Interviewer: We start with a nanobody against a secretion protein from Burkholderiaceae, each chain numbered sequentially.

Target: MDDTIRSPAGGDPVRRYLAARGLDTRLAHFEGSEFVLGRRVEWGELELSYRFQDGVVFICSVESLRPPEGIGGAVKRLVELLLDIAHEVPEVKEIRGLVTDDAGDREQRIARVRLKQVLMAEGAIEVEYDGARWLSLKVRS

Starting nanobody: DVQLVESGGGLVQPGGSLRLSCAASESIANYFFMAWYRQGPGEQRELVAVISSPGWISYADSVKGRFTISRDNAKNMVYLLMSNLRPEDTAVYYCNRRYNAPWGQGTQVTVSS

Computed backbone of the complex, before any changes:
Amino acid sequence: MDDTIRSPAGGDPVRRYLAARGLDTRLAHFEGSEFVLGRRVEWGELELSYRFQDGVVFICSVESLRPPEGIGGAVKRLVELLLDIAHEVPEVKEIRGLVTDDAGDREQRIARVRLKQVLMAEGAIEVEYDGARWLSLKVRS
Amino acid sequence: DVQLVESGGGLVQPGGSLRLSCAASESIANYFFMAWYRQGPGEQRELVAVISSPGWISYADSVKGRFTISRDNAKNMVYLLMSNLRPEDTAVYYCNRRYNAPWGQGTQVTVSS
Repeated sequence: MDDTIRSPAGGDPVRRYLAARGLDTRLAHFEGSEFVLGRRVEWGELELSYRFQDGVVFICSVESLRPPEGIGGAVKRLVELLLDIAHEVPEVKEIRGLVTDDAGDREQRIARVRLKQVLMAEGAIEVEYDGARWLSLKVRS
Repeated sequence: DVQLVESGGGLVQPGGSLRLSCAASESIANYFFMAWYRQGPGEQRELVAVISSPGWISYADSVKGRFTISRDNAKNMVYLLMSNLRPEDTAVYYCNRRYNAPWGQGTQVTVSS
């Protein structure tokens, strides 16, 4: 799998799976610029920006599209989507997210704290890659 | 709360090269993105290059093929190697993890024709 995130859906198995569930993805951009990070998908009140590379789904950011009734429930449903992807897409071996990242506003930071909590409850562990602490959820495929 | 110290700027002729350095007061390994921005006279700061923790890189079209961003998490450093410099590259250059985080003083790059 290469770095080309603009590949047709048939060449990106995560994008293909999401499309089959009726979920369109769009390009995700750094700070609204033309710098492409990956892809983004809306799920309920939240939007996940992610990148699939070398068997890993990287969680790049989680943003609130509208105020959820309960942020914990919204995050739990997002993690369920991530787990569905990992279970149904055999090319996915791992979900990985950075343990600390102070980017974004207060709601984005709260969502990341909840995301860490839910992922840990699902069996994610903290690991170190190249000096950074990551949450890693290895999945069977 | 992070202190950022940019360095390596200076006066160069068109076609010249410079290497900018960014020293951070705390570990940059915990920032998914690090970026270089620049601000020309009378302009807003604009993105020049971004690098992610796994090493994904993107450049502004105006600098592709001429600039190279890199990061060294162990040394807490971000670099911008600038080659084939042009007068329009004249600006104060800043590193940061995102636009709305506190800024350093920047480093002046002047390319005189």

How does it sit?

Designer: Every structure and binding effect here is computed, not measured. The nanobody covers target strands and neighbouring loops. Its F32 and P54 meet target W134, its W56 lies against target R51, Q53 and F58, and its F33, L47 and V50 gather around target F30. Binder Y37 and the backbone of Y99 hydrogen-bond to target E31. This design is our first reference.

Interviewer: What does P54G/Y99W do?

Designer: P54 rests on target F58 and W134, while Y99 holds target E31 through its backbone. Predicted binding is reduced. W99 keeps that bond, but G54 hardly reaches either ring, so lost packing is the likelier cause.

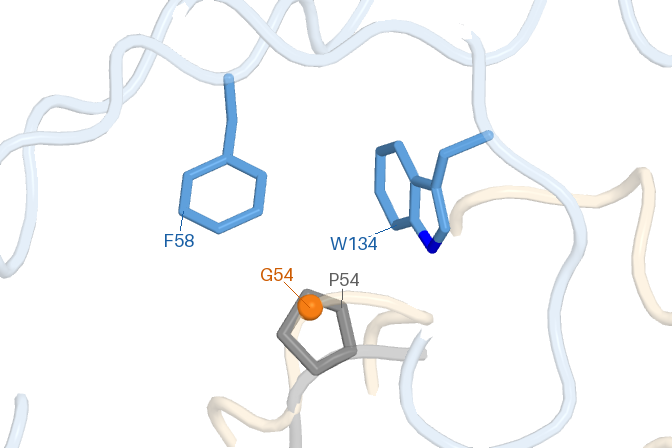
P54G beside target F58 and W134, with the old side chain gray, the new one orange and target residues blue. Here and below, any dashes link polar atoms that lie close in one sampled model; the text follows the consensus of the predictions, so the two can differ.

Interviewer: And A29V/F32N/R98L/Y99R?

Designer: A29 touches target A132, F32 sits against target C60, L98 and W134, R98 grazes target E31 and A103, and Y99 has its backbone bond. The mutant scores far below the reference. N32 hydrogen-bonds to the target's C60 backbone but leaves W134, and binder N73 loses its bond to target D130. A polar residue may suit this greasy patch poorly, though four changes share the blame.

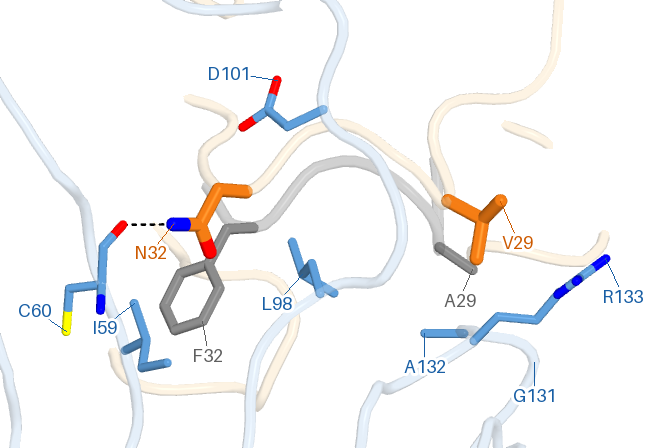
F32N and A29V near target C60, L98 and A132.

Interviewer: What about A29Y/F32V?

Designer: These replace the same contacts, with target A132 and the patch around C60. The predicted loss is large. No reliable binding arrangement emerges, so crowding at 29 or a gap at 32 is only a guess.

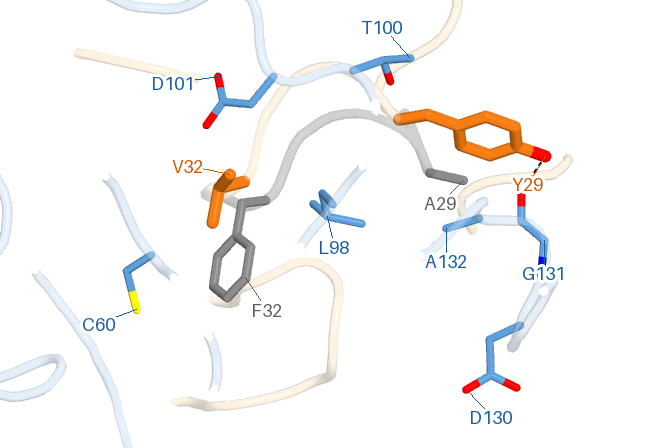
A29Y and F32V near target A132, C60 and L98.

Interviewer: How does Y31K/F33H/W56Y/Y99D fare?

Designer: Y31 brushes target L98, F33 meets target F30 and L37, W56 covers target R51, Q53 and F58, and Y99 bonds to target E31. By the model, it is far less likely to bind. Its placement is too uncertain to single out a cause.

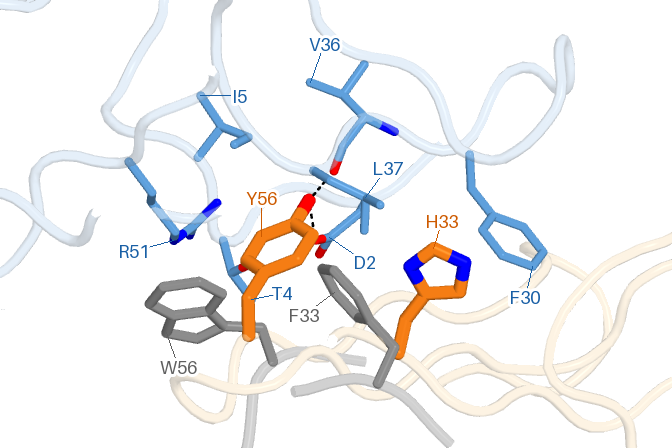
W56Y and F33H near target F30, L37 and R51.

Interviewer: Take F32M/S53E/P54E/Y99F.

Designer: F32 and P54 both lean on target W134, S53 barely reaches it, and Y99 holds target E31. This is expected to be a much weaker binder, again without a dependable structure. Two acids beside a hydrophobic surface could be costly, since burying charge means stripping away water.

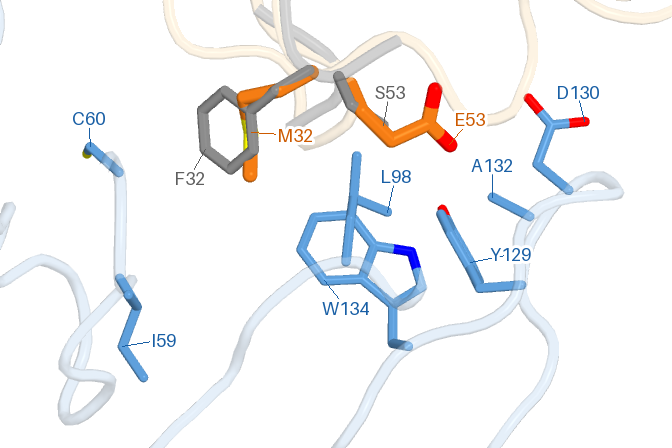
F32M and S53E near target C60, L98 and W134.

Interviewer: What happens with A29S/S58Y?

Designer: A29 touches target A132, and S58 touches target F35. Predicted binding is improved, making this the reference. S29 keeps its contact, while Y58 spans target E34 and F35, although binder L47 and A60 leave F35. Binder N30 also reaches target T100, and S53 settles on target W134. The broader tyrosine surface may help, but neither change is tested alone.

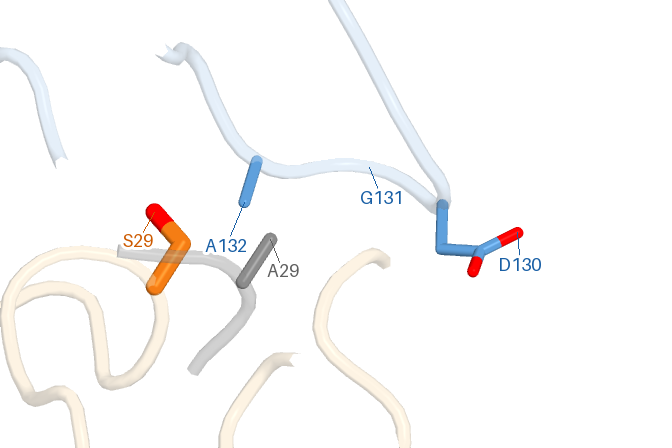
A29S beside target D130, G131 and A132.

Interviewer: And E26Q/R98F?

Designer: E26 lies near the like-charged target D102, and R98 skims target E31, G104 and D105. The mutant scores far below the reference, with no trustworthy pose. Removing a positive charge near target acids might outweigh any repulsion relieved.

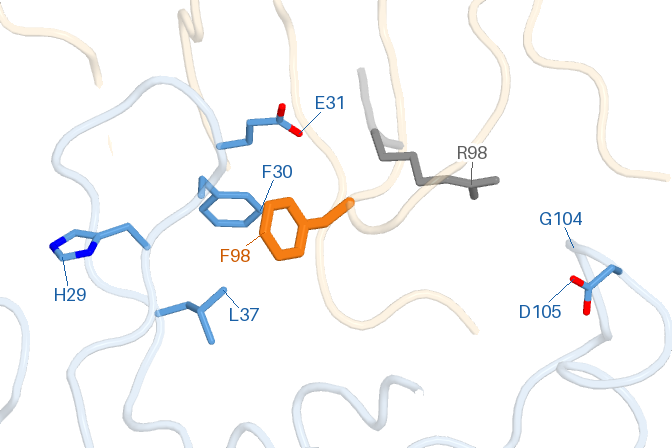
R98F near target E31, G104 and D105.

Interviewer: What comes of F33I/S53L?

Designer: F33 contacts target F30 and L37, and S53 contacts target W134. There is a predicted gain, and both changes carry forward. L53 reaches target L98, A132 and W134, plausibly filling hydrophobic space that serine leaves open. I33 retains only F30, and a few neighbouring contacts disappear.

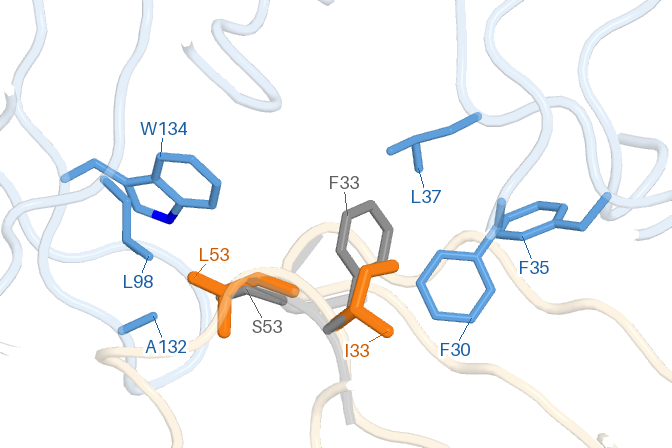
S53L and F33I among target F30, L98, A132 and W134.

Interviewer: Suppose we make I33F/L53S/Y58S/Y99R.

Designer: That restores three starting residues at the contacts just described and replaces Y99 beside target E31. Predicted binding is sharply reduced. R99 adds a salt bridge to E31 and F33 touches more, but S53 loses target L98 and A132, and S58 loses target E34. The reversions probably cost more than the bridge returns.

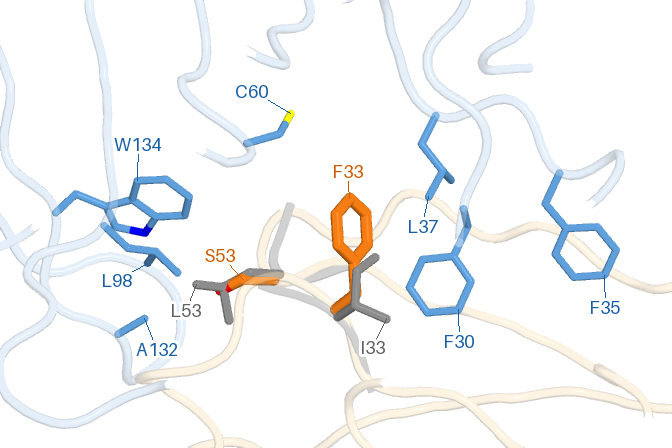
L53S and I33F among target F30, L37, L98 and W134.

Interviewer: What about P54F/W56I?

Designer: In the reference, P54 meets target F58 and W134, and W56 spreads over target L37, R51, F58 and C60. A much weaker binder is expected. F54 lies on target R51 and F58, away from W134, and I56 reaches only target F35 and R51. Isoleucine probably cannot replace tryptophan's broad face.

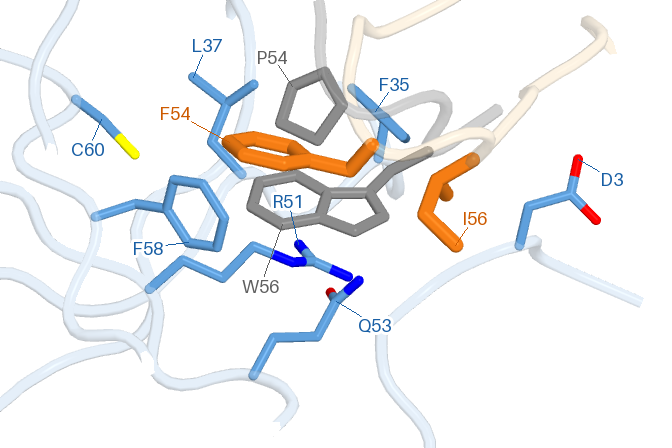
W56I and P54F near target F35, R51 and F58.

Interviewer: And F32L/I33T?

Designer: F32 rests on target C60 and W134, and I33 on target F30. Predicted binding is essentially unchanged, so the reference stays. L32 keeps C60 and T33 keeps F30. Binder S29 gains a hydrogen bond to target G131, and R97 a salt bridge to target D102, perhaps offsetting the lost W134 contact.

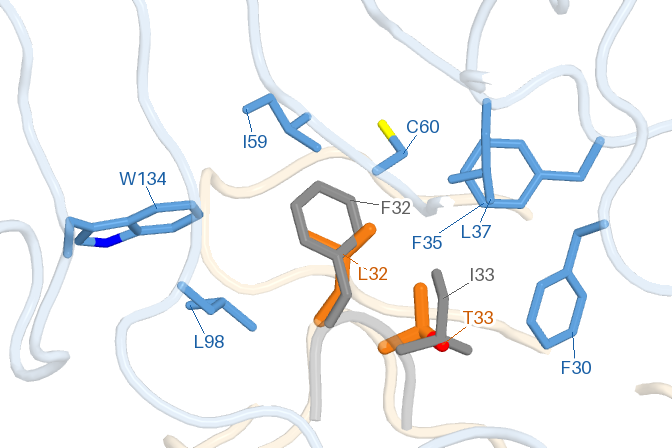
F32L and I33T near target F30, C60 and W134.

Interviewer: How does L53P/R97Y do?

Designer: L53 touches target L98, A132 and W134, while R97 just grazes target F30. The model makes it less likely to bind. P53 keeps only W134, and Y97 meets target A103. Reduced coverage at 53 could explain it, as could losing arginine near an acidic loop.

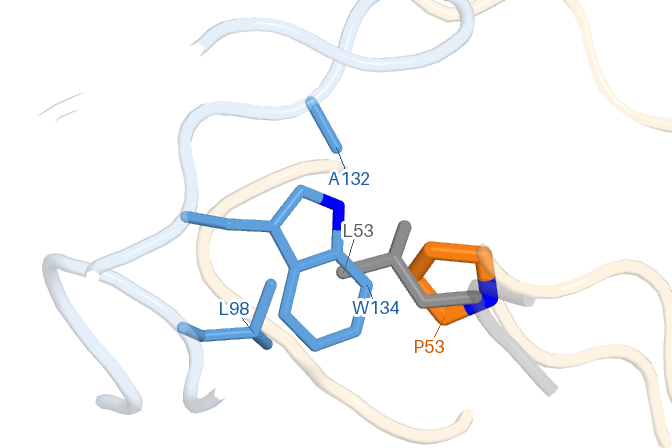
L53P beside target L98, A132 and W134.

Interviewer: Consider W56Y/Y58N.

Designer: W56 covers target L37, R51, F58 and C60, and Y58 covers target E34 and F35. The result is a large predicted loss. Y56 hydrogen-bonds to the target's V36 backbone but abandons F58 and C60, while N58 scarcely touches F35. One new bond apparently cannot repay that packing.

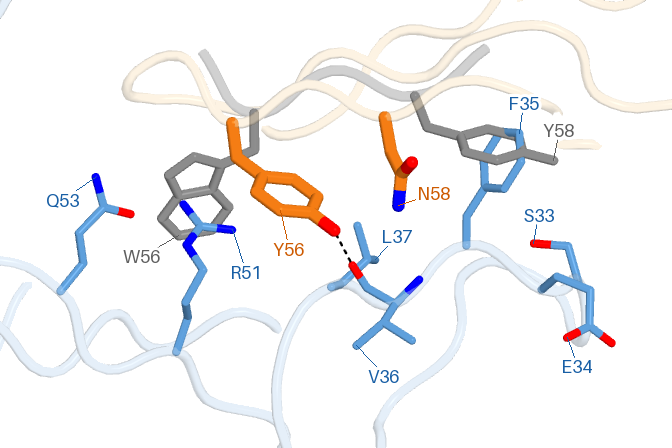
W56Y and Y58N near target F35, V36, L37 and R51.

Interviewer: What does F32L/V50L/P54F/Y99R do?

Designer: F32 contacts target C60 and W134, V50 target F30 and F35, P54 target F58 and W134, and Y99 target E31. The mutant scores above the reference and replaces it. L32 meets target L37 and C60, L50 keeps both rings, and R99 adds a salt bridge to E31. F54 spans target F58, R96, L98 and W134, while L53 withdraws to target A132. F54 and R99 each appear in earlier predicted losses, so context seems to matter, including keeping W56.

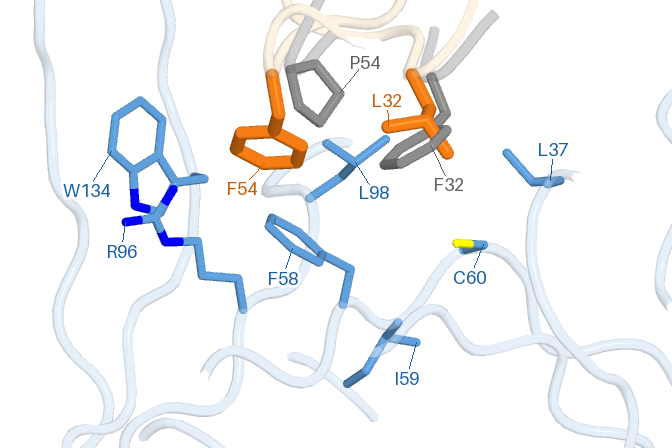
F32L and P54F among target L37, C60, F58 and W134.

Interviewer: And F54W/Y58N?

Designer: F54 has those four partners, and Y58 lies on target E34 and F35. It scores about level, so the reference stands. W54 trades target L98 for G97, and N58 keeps F35. Asparagine being tolerated here suggests that W56Y drives the earlier W56Y/Y58N loss, though the backgrounds differ.

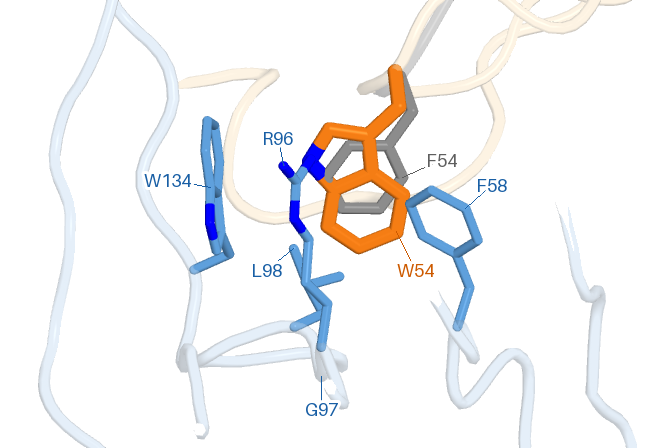
F54W beside target F58, R96, G97, L98 and W134.

Interviewer: Which design comes out best overall?

Designer: The one carrying A29S/F32L/F33I/V50L/S53L/P54F/S58Y/Y99R. It is expected to be a much stronger binder than the start, and its interface is modelled with confidence.

Final nanobody: DVQLVESGGGLVQPGGSLRLSCAASESISNYLIMAWYRQGPGEQRELVALISLFGWIYYADSVKGRFTISRDNAKNMVYLLMSNLRPEDTAVYYCNRRRNAPWGQGTQVTVSS

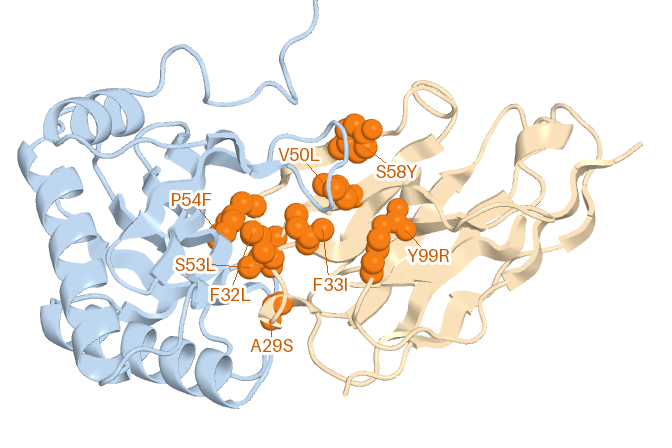
The final complex, with the target pale blue, the binder pale orange and side chains differing from the start as orange spheres.

Interviewer: So what does this target want?

Designer: The predictions favor broad hydrophobic coverage. Keep binder W56 across target L37, R51, F58 and C60, with a large aromatic at 54 over target F58 and W134. Leucine suits 53 near target A132, and leucine or phenylalanine suits 32 against target C60. Binder positions 33, 47, 50 and 58 cover target F30 and F35, with some latitude at 33 and 58. Target E31 takes polar partners, binder Y37 and R99.

The predictions argue against shrinking W56, putting asparagine or valine at 32, glycine at 54, or acids at 53 and 54. Replacing binder R97 or R98 also accompanies predicted losses. Because the changes come in groups, these preferences are inferences, but an extra hydrogen bond or salt bridge seems an unreliable substitute for lost packing.